The target is a bacterial VOC family protein.

Target sequence: MSDAINPVDWFEIPVNDIARATAFYQRALGVKLKPMEQGPMKMAWFTGQPGGSGANGMLVQGPGRTPSKTGTLVYFTVPEIDAALASVERAGGKVVLPKASGDYGSIAHFEDSDGNLVALHQPPK

Starting minibinder sequence: HLTLEEILEEAEDMARNAYEAMREEYGDYFEEEYEEEEDEDSEEGRRRRRRRRRFRRQIRIMLTPMGATYVDALLIQNQQ

Predicted structure:
């Protein structure tokens, strides 16, 4: 098999309240985040799996990091998008593009606890 | 306000803290990876080697962006 990789290495999502945002993403997506902080920066690392495919990233609170609906849109892979959308709402997020389905699987968009636009993708089964 | 040298020292501290967090979270995999560097040339061995390569890259990537993000944050703070 090929060792080809895709070009995205890392993602960062700016947040206004690192503790609230960490709780939001853990509840909404069922993922683990590990908090870290130093100086003016508060961070929460999406731990993922060691050696797993795809990019890791973090939530970041600090100077110059401002949540926005108009920034880069990150798509998180989820196994069950209906359950994920329900969890997004229970965690205090807002679904802004309801589930849409096609040959690509299913997608949706939501606003996170700080108002960032974020997306979900359930790949085709 | 921090000097450039102090900013770079803090960025090194951040990279060390990130590495320590990875060791804490992934500890068993660090040791398993070392033992598996001599895996046989089989389909399962190739999959394990690919995963180890991704893991080493994952370490390098995490250490680099966190340090750079931190330097940027300190530079912005100095302008205030």
């Amino acid at each position: 098999m090929s060792d080809a990789i895709n070009p995205v290495d890392w993602f960062e999502i700016p947040v206004n309240d690192i503790a609230r945002a960490t709780a939001f993403y853990q509840r909404a997506l069922g993922v683990k985040l590990k908090p870290m902080e130093q100086g003016p920066m508060k961070m929460a690392w999406f731990t993922g799996q060691p050696g797993g495919s795809g990019a890791n990233g973090m939530l970041v609170q600090g100077p110059g990091r401002t949540p926005s609906k108009t920034g880069t849109l990150v798509y998180f892979t989820v196994p069950e998008i209906d359950a994920a959308l329900a969890s997004v709402e229970r965690a205090g997020g807002k679904v802004v593009l309801p589930k849409a389905s096609g040959d690509y699987g299913s997608i949706a968009h939501f606003e996170d606890s700080d108002g960032n636009l974020v997306a979900l993708h359930q790949p085709p089964k | 306000h921090l000097t450039l040298e102090e900013i770079l020292e803090e960025a090194e501290d951040m990279a060390r803290n990130a590495y320590e967090a990875m060791r804490e979270e992934y500890g068993d995999y660090f040791e398993e990876e070392y033992e598996e560097e001599e895996d046989e040339d089989s389909e399962e061995g190739r999959r394990r080697r690919r995963r180890r390569r991704r893991f080493r890259r994952q370490i390098r990537i995490m250490l680099t962006p966190m340090g750079a993000t931190y330097v940027d944050a300190l530079l912005i703070q100095n302008q205030q």

None of these binders has been made or assayed; their structures and binding effects are all computed predictions.

Trial 1. What happens when the binder takes E24K and E25K together? Both glutamates, on its first helix, form salt bridges with the target's K34. E25 also pairs with the target's K32 and rests against W45 and T47.

Prediction: The pair is strongly deleterious, and the complex can no longer be modelled reliably. Lysines facing lysines probably turn attraction into repulsion, though neither change is tested alone. The starting design remains the incumbent, the best design so far and the basis for the next trial.

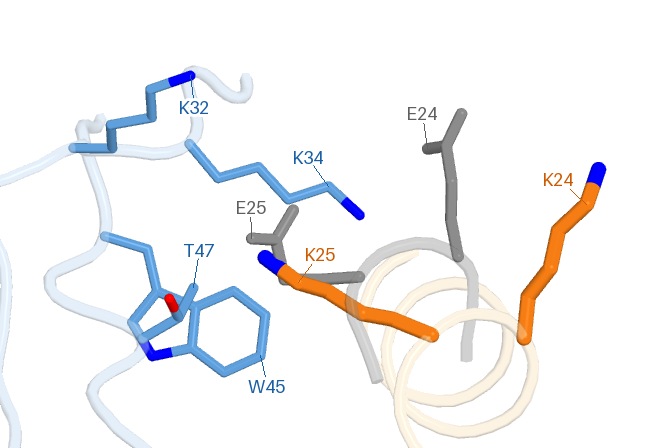
E24K and E25K near the target's K32, K34, W45 and T47, with old side chains in gray, new ones in orange and target residues in blue. Only one of the repeated predictions is pictured each time, with dashes for its possible hydrogen bonds; the text counts only contacts that most of the models share.

Trial 2. N17, also on the first helix, hydrogen-bonds to the target's Q38. How does N17R fare?

Prediction: The change is beneficial and joins the incumbent. Arginine keeps the bond to Q38, adds one to the backbone of the target's E37, and lies against M36. Its long stem and polar tip seem to suit a strand offering both greasy surface and hydrogen-bond partners.

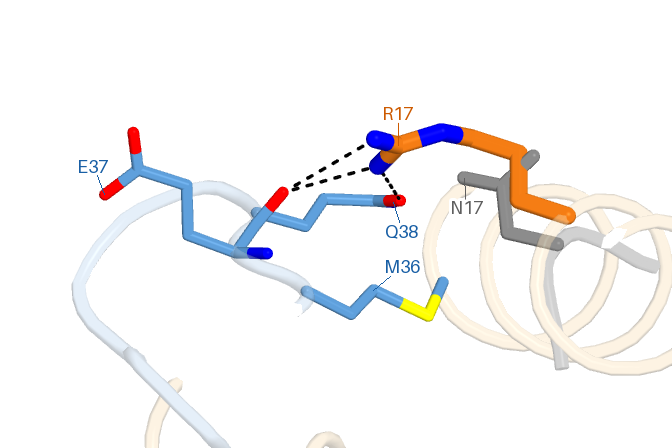
N17R beside the target's M36, E37 and Q38.

Trial 3. What about M14T with I61Y? M14 nestles among the target's M36, Q38 and M43, while I61, on the binder's second helix, touches the target's D9.

Prediction: Together they are strongly deleterious, leaving no dependable binding arrangement. Threonine may be too short to fill the methionine's place, or tyrosine too bulky for its own; the trial cannot say which.

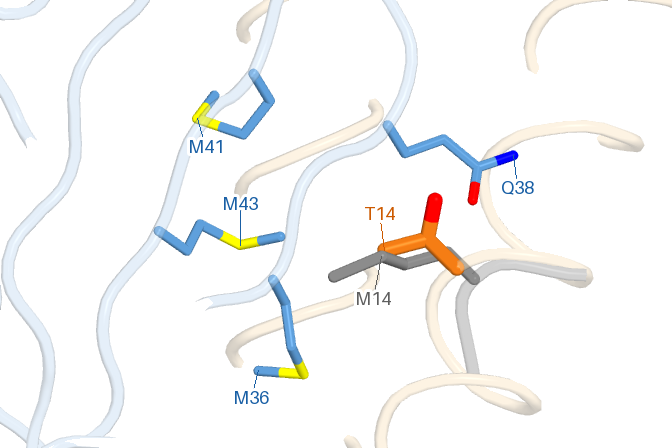
M14T with the target's M36, Q38, M41 and M43.

Trial 4. Y29 leans on the target's P50, and Y70 on its Q38 and M41. What follows from combining Y29N and Y70W?

Prediction: The effect is strongly deleterious, and the binder's placement becomes uncertain. Asparagine gives up a ring that suits proline's flat face, and tryptophan demands more room than tyrosine. Either could be responsible.

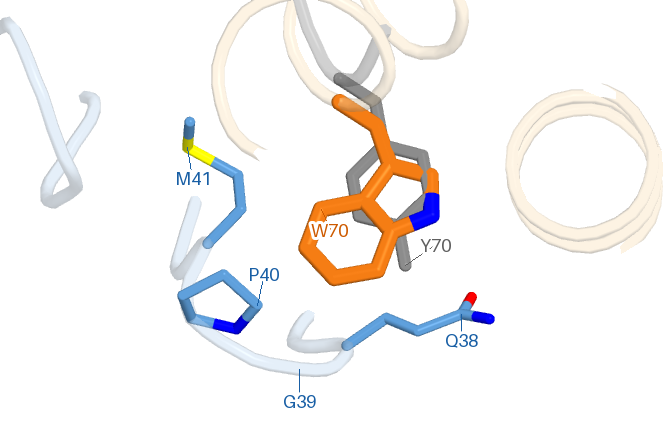
Y70W near the target's Q38, G39, P40 and M41.

Trial 5. The incumbent's R17 touches the target's M36 and hydrogen-bonds to Q38 and the E37 backbone. What does R17M do?

Prediction: It is deleterious, so arginine stays. Methionine reaches E37, but its side chain makes neither hydrogen bond. Length without a polar tip is apparently not enough.

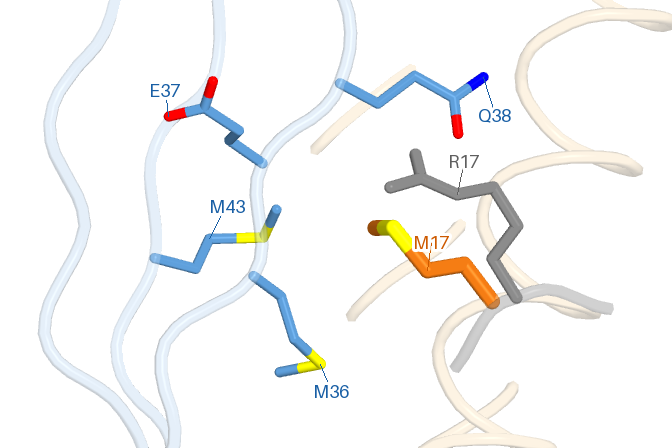
R17M alongside the target's M36, E37, Q38 and M43.

Trial 6. How does the binder respond to Y29M plus T69G? Y29 contacts the target's P50. T69, on the second helix, hydrogen-bonds to the target's E12 and sits against M41 and M58.

Prediction: This combination is strongly deleterious. M29 still meets P50, whereas G69 only grazes the target's R65, and the binder's E10 loses its bonds to Q38. Glycine removes the hydroxyl that bonded to E12 and tends to loosen helices, making it the likelier cause, although Y29M may contribute.

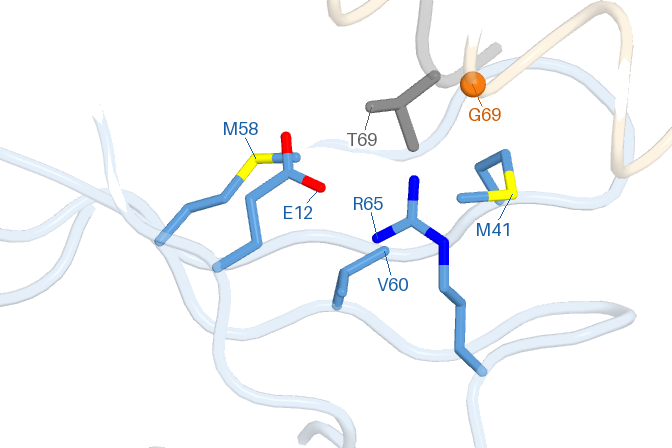
T69G amid the target's E12, M41, M58, V60 and R65.

Trial 7. Y26 lies against the target's W45, T47 and P50 and hydrogen-bonds to the T47 backbone; Y70 contacts Q38 and M41. What if the binder receives Y26S and Y70Q?

Prediction: The two changes are strongly deleterious, with no trustworthy model of the complex. Trading broad rings for smaller polar groups plausibly strips away packing surface, but their separate costs are unknown.

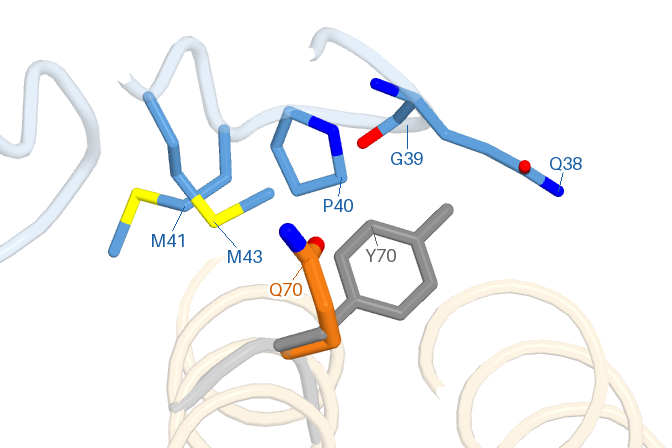
Y70Q by the target's Q38, G39, P40, M41 and M43.

Trial 8. P65 sits within the binder's second helix, against the target's W10. What is the effect of P65A?

Prediction: It is strongly beneficial, and A65 is carried forward. Alanine still touches W10, while the binder's Q58 gains contact with the target's G51 and a hydrogen bond to the G52 backbone. Proline interrupts a helix's backbone hydrogen bonding, so a small, helix-friendly replacement probably lets the helix settle better.

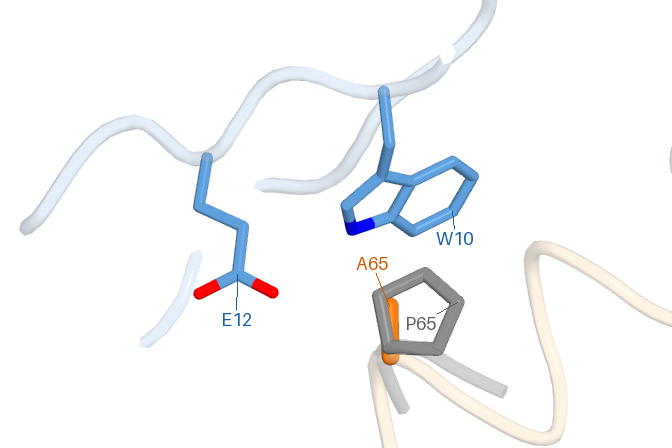
P65A next to the target's W10 and E12.

Trial 9. Near the end of the second helix, Q77 touches the target's P40 and P63. How does Q77L compare?

Prediction: Leucine is deleterious, and Q77 is retained. The new side chain touches the same prolines, while the binder's Q58 slips off G51. The contacts offer no clear explanation.

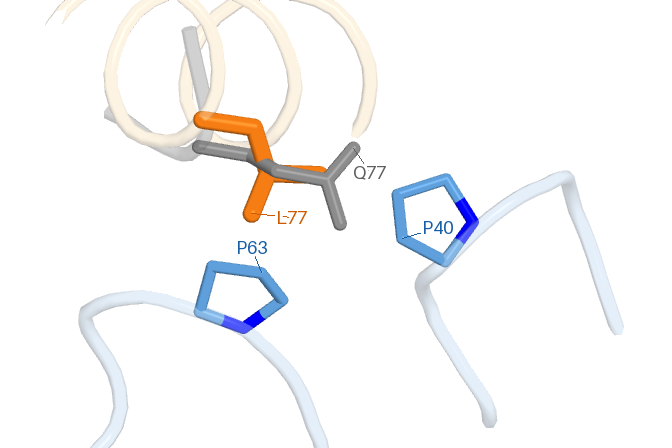
Q77L with the target's P40 and P63.

Trial 10. What comes of M14S together with R50L? M14 fits against the target's M36, Q38 and M43, and the binder's R50 has no lasting contact with the target.

Prediction: A strongly deleterious result follows. S14 hydrogen-bonds to Q38 but abandons the methionines, and the binder's R17 loses its own bond to Q38. L50 stays clear of the target. Lost hydrophobic packing at position 14 is the natural suspect, though R50L could affect the binder's fold.

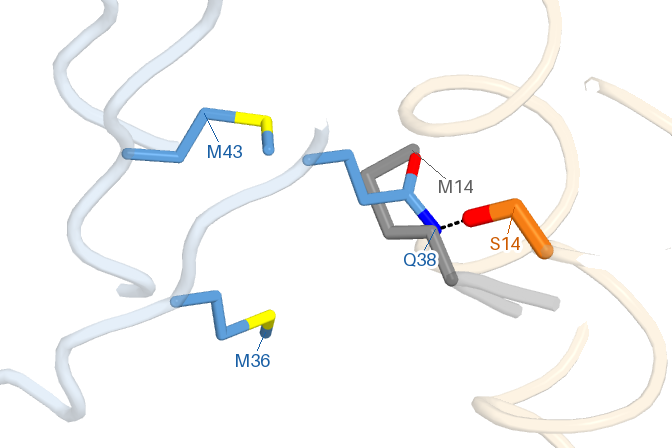
M14S facing the target's M36, Q38 and M43.

Trial 11. M22, on the first helix, rests against the target's K34 and W45. Where does M22W lead?

Prediction: The change is strongly deleterious. Tryptophan keeps the contact with W45 but loses K34. A large, rigid ring probably cannot adapt to this space as flexible methionine does.

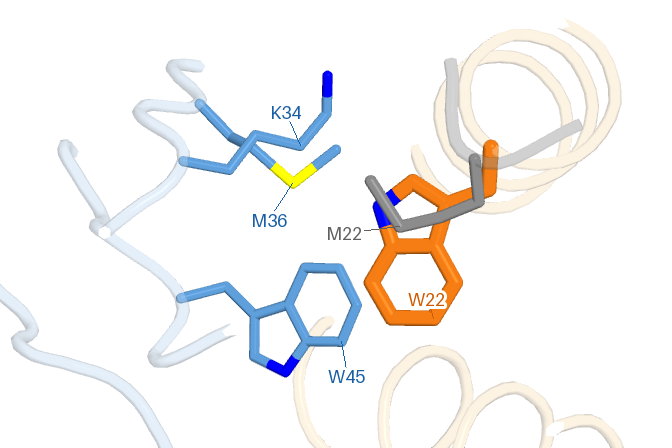
M22W near the target's K34, M36 and W45.

Trial 12. The incumbent's A65 touches the target's W10. What happens with A65W?

Prediction: Here tryptophan is strongly deleterious, and alanine stays. W65 still touches W10, but the binder's I61 no longer does, suggesting that the bulk pushes the helix away. With proline also behind alanine, this position seems to need both small size and a regular helical backbone.

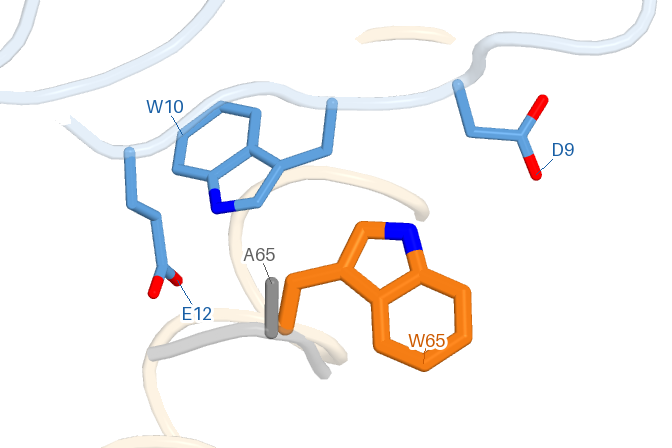
A65W beside the target's D9, W10 and E12.

Trial 13. What does R17Q make of the site where R17 meets the target's M36, the E37 backbone and Q38?

Prediction: Glutamine is deleterious. It merely brushes Q38 and misses the rest. Asparagine, methionine and glutamine all trail arginine, probably because only arginine combines long reach with a tip rich in hydrogen-bond donors.

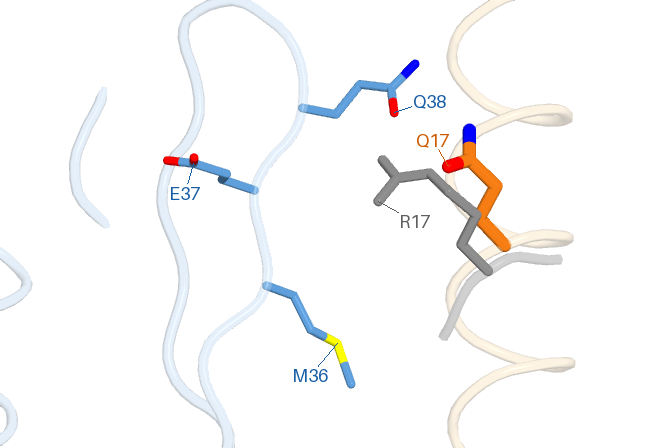
R17Q with the target's M36, E37 and Q38.

Trial 14. T69 hydrogen-bonds to the target's E12 and touches M58, while A73, a helical turn along, touches M41 and P63. How do T69S and A73Q do together?

Prediction: They are beneficial, and both enter the incumbent. S69 preserves the bond to E12. Q73 keeps M41 and P63 and extends to the target's G62 and R65, and the side chains of the binder's E10 and D13 gain bonds to Q38. Wider coverage of the target's loop may explain the gain, but neither change can claim it alone.

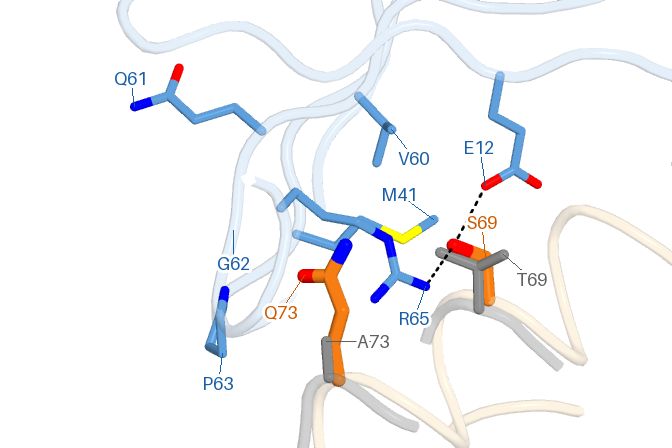
T69S and A73Q among the target's E12, M41, V60, Q61, G62, P63 and R65.

Trial 15. M14 now contacts the target's M36 and Q38, and the binder's R47 makes no consistent contact. What results from M14V with R47E?

Prediction: The pairing is strongly deleterious. V14 touches Q38 and M41 but loses M36, and the binder's E10 and D13 let go of Q38. E47 does not engage the target. Every shorter replacement for M14 has fared badly, which suggests its reach matters, although each came with a second change.

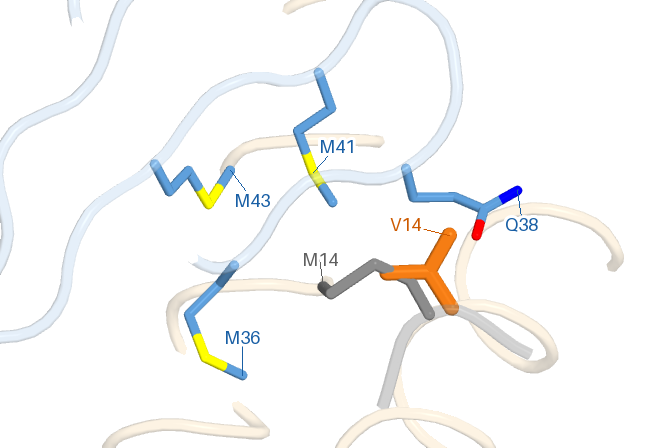
M14V near the target's M36, Q38, M41 and M43.

Trial 16. I61 touches the target's D9. What difference does I61T make?

Prediction: It is neutral, and the incumbent keeps isoleucine. Threonine, similarly branched, also touches D9, so this contact seems not to require a wholly hydrophobic side chain.

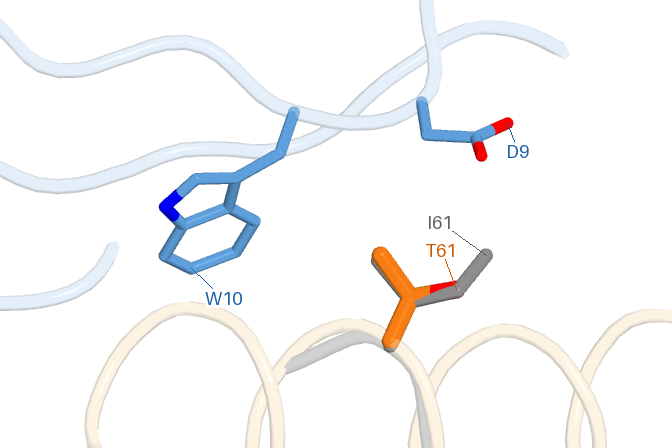
I61T beside the target's D9 and W10.

Trial 17. I59, on the second helix, has no persistent contact with the target. How does I59E turn out?

Prediction: The effect is neutral, and the change is not kept. Glutamate does not engage the target either. Contacts along the first helix rearrange, with gains and losses that apparently balance.

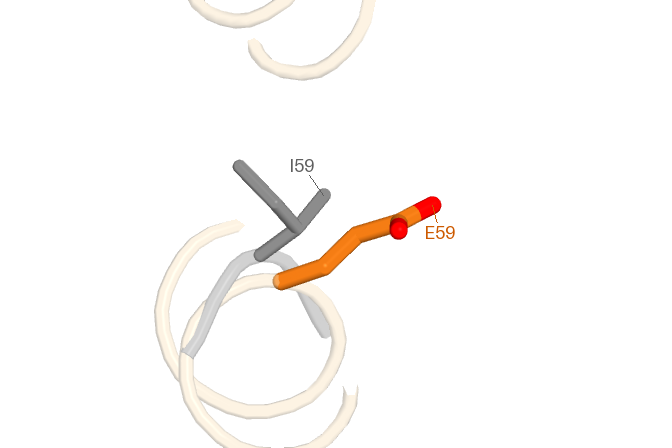
I59E, with no target residue close enough to be drawn.

Trial 18. And L4E, near the start of the first helix, where leucine makes no regular contact with the target?

Prediction: This change is neutral too, so L4 remains. E4 likewise stays off the target, presumably too distant for its charge to matter.

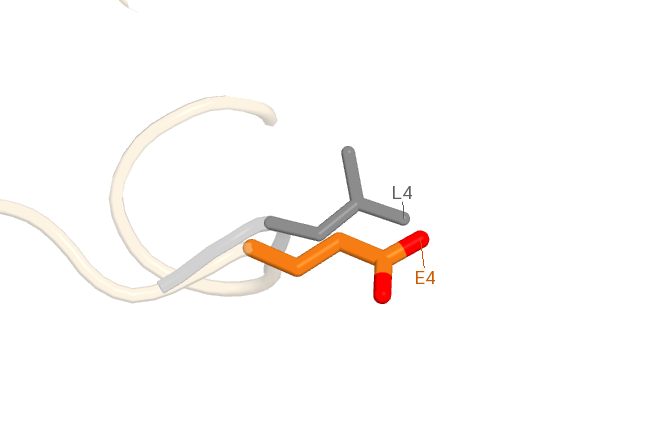
L4E, with no target residue near enough to show.

Trial 19. M62 lies against the target's W10 and W45. What happens under M62K?

Prediction: Lysine is neutral, leaving the incumbent as it is. K62 keeps W10 and loses W45, which the binder's E25 and Y26 now touch. Lysine's long hydrocarbon stem may stand in for part of the methionine.

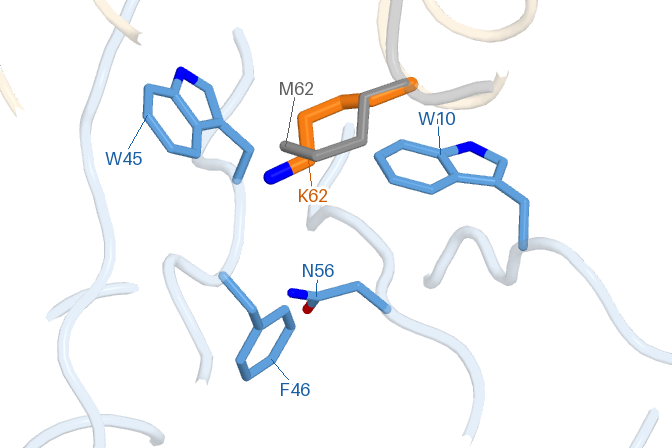
M62K with the target's W10, W45, F46 and N56.

The best design overall carries N17R, P65A, T69S and A73Q. It is predicted to bind far better than the starting design, and its interface is modelled with confidence.

Final sequence: HLTLEEILEEAEDMARRAYEAMREEYGDYFEEEYEEEEDEDSEEGRRRRRRRRRFRRQIRIMLTAMGASYVDQLLIQNQQ

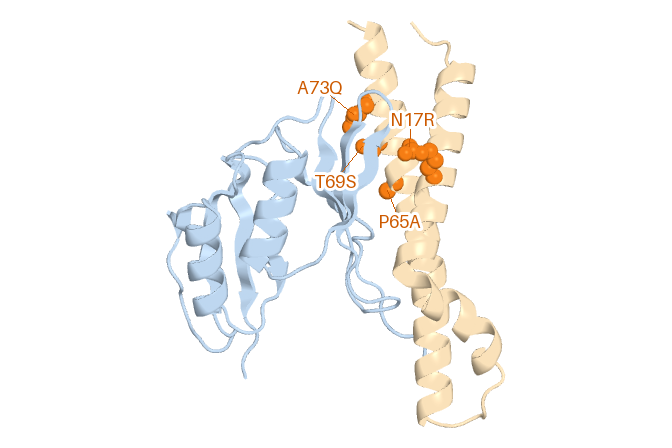
The whole final complex, with the target in pale blue, the binder in pale orange and the side chains that differ from the start as orange spheres.

So what does this target want from a binder? Along the target's M36 to Q38 strand, the predictions favor arginine at binder position 17 and, less directly, a long hydrophobic methionine at 14, with E10 and D13 adding hydrogen bonds to Q38. Facing the target's K32, K34 and W45, they favor acidic residues at 24 and 25 and flexible methionine at 22. The binder's Y26 and Y29 cover the target's P50, and its Y70 covers Q38 and M41; these tyrosines look worth keeping, though they were changed only in pairs.

On the second helix, the clearest predicted preference is for small, helix-forming alanine at 65, against the target's W10. The predictions also favor a hydroxyl at 69 for the target's E12, as serine paired with glutamine at 73, and glutamine over leucine at 77. The binder's R51, R54 and Q58 hydrogen-bond to the backbone of the target's P50 to G52 loop, and its M66 sits among W10, M43, W45 and M58, but none of these was varied. Positions 4, 59, 61 and 62 each tolerate a polar or charged substitute without predicted gain.

The predictions argue against proline at 65 and tryptophan at 22 or 65. On the evidence of paired changes, they also discourage lysines at 24 and 25, short side chains at 14 and glycine at 69.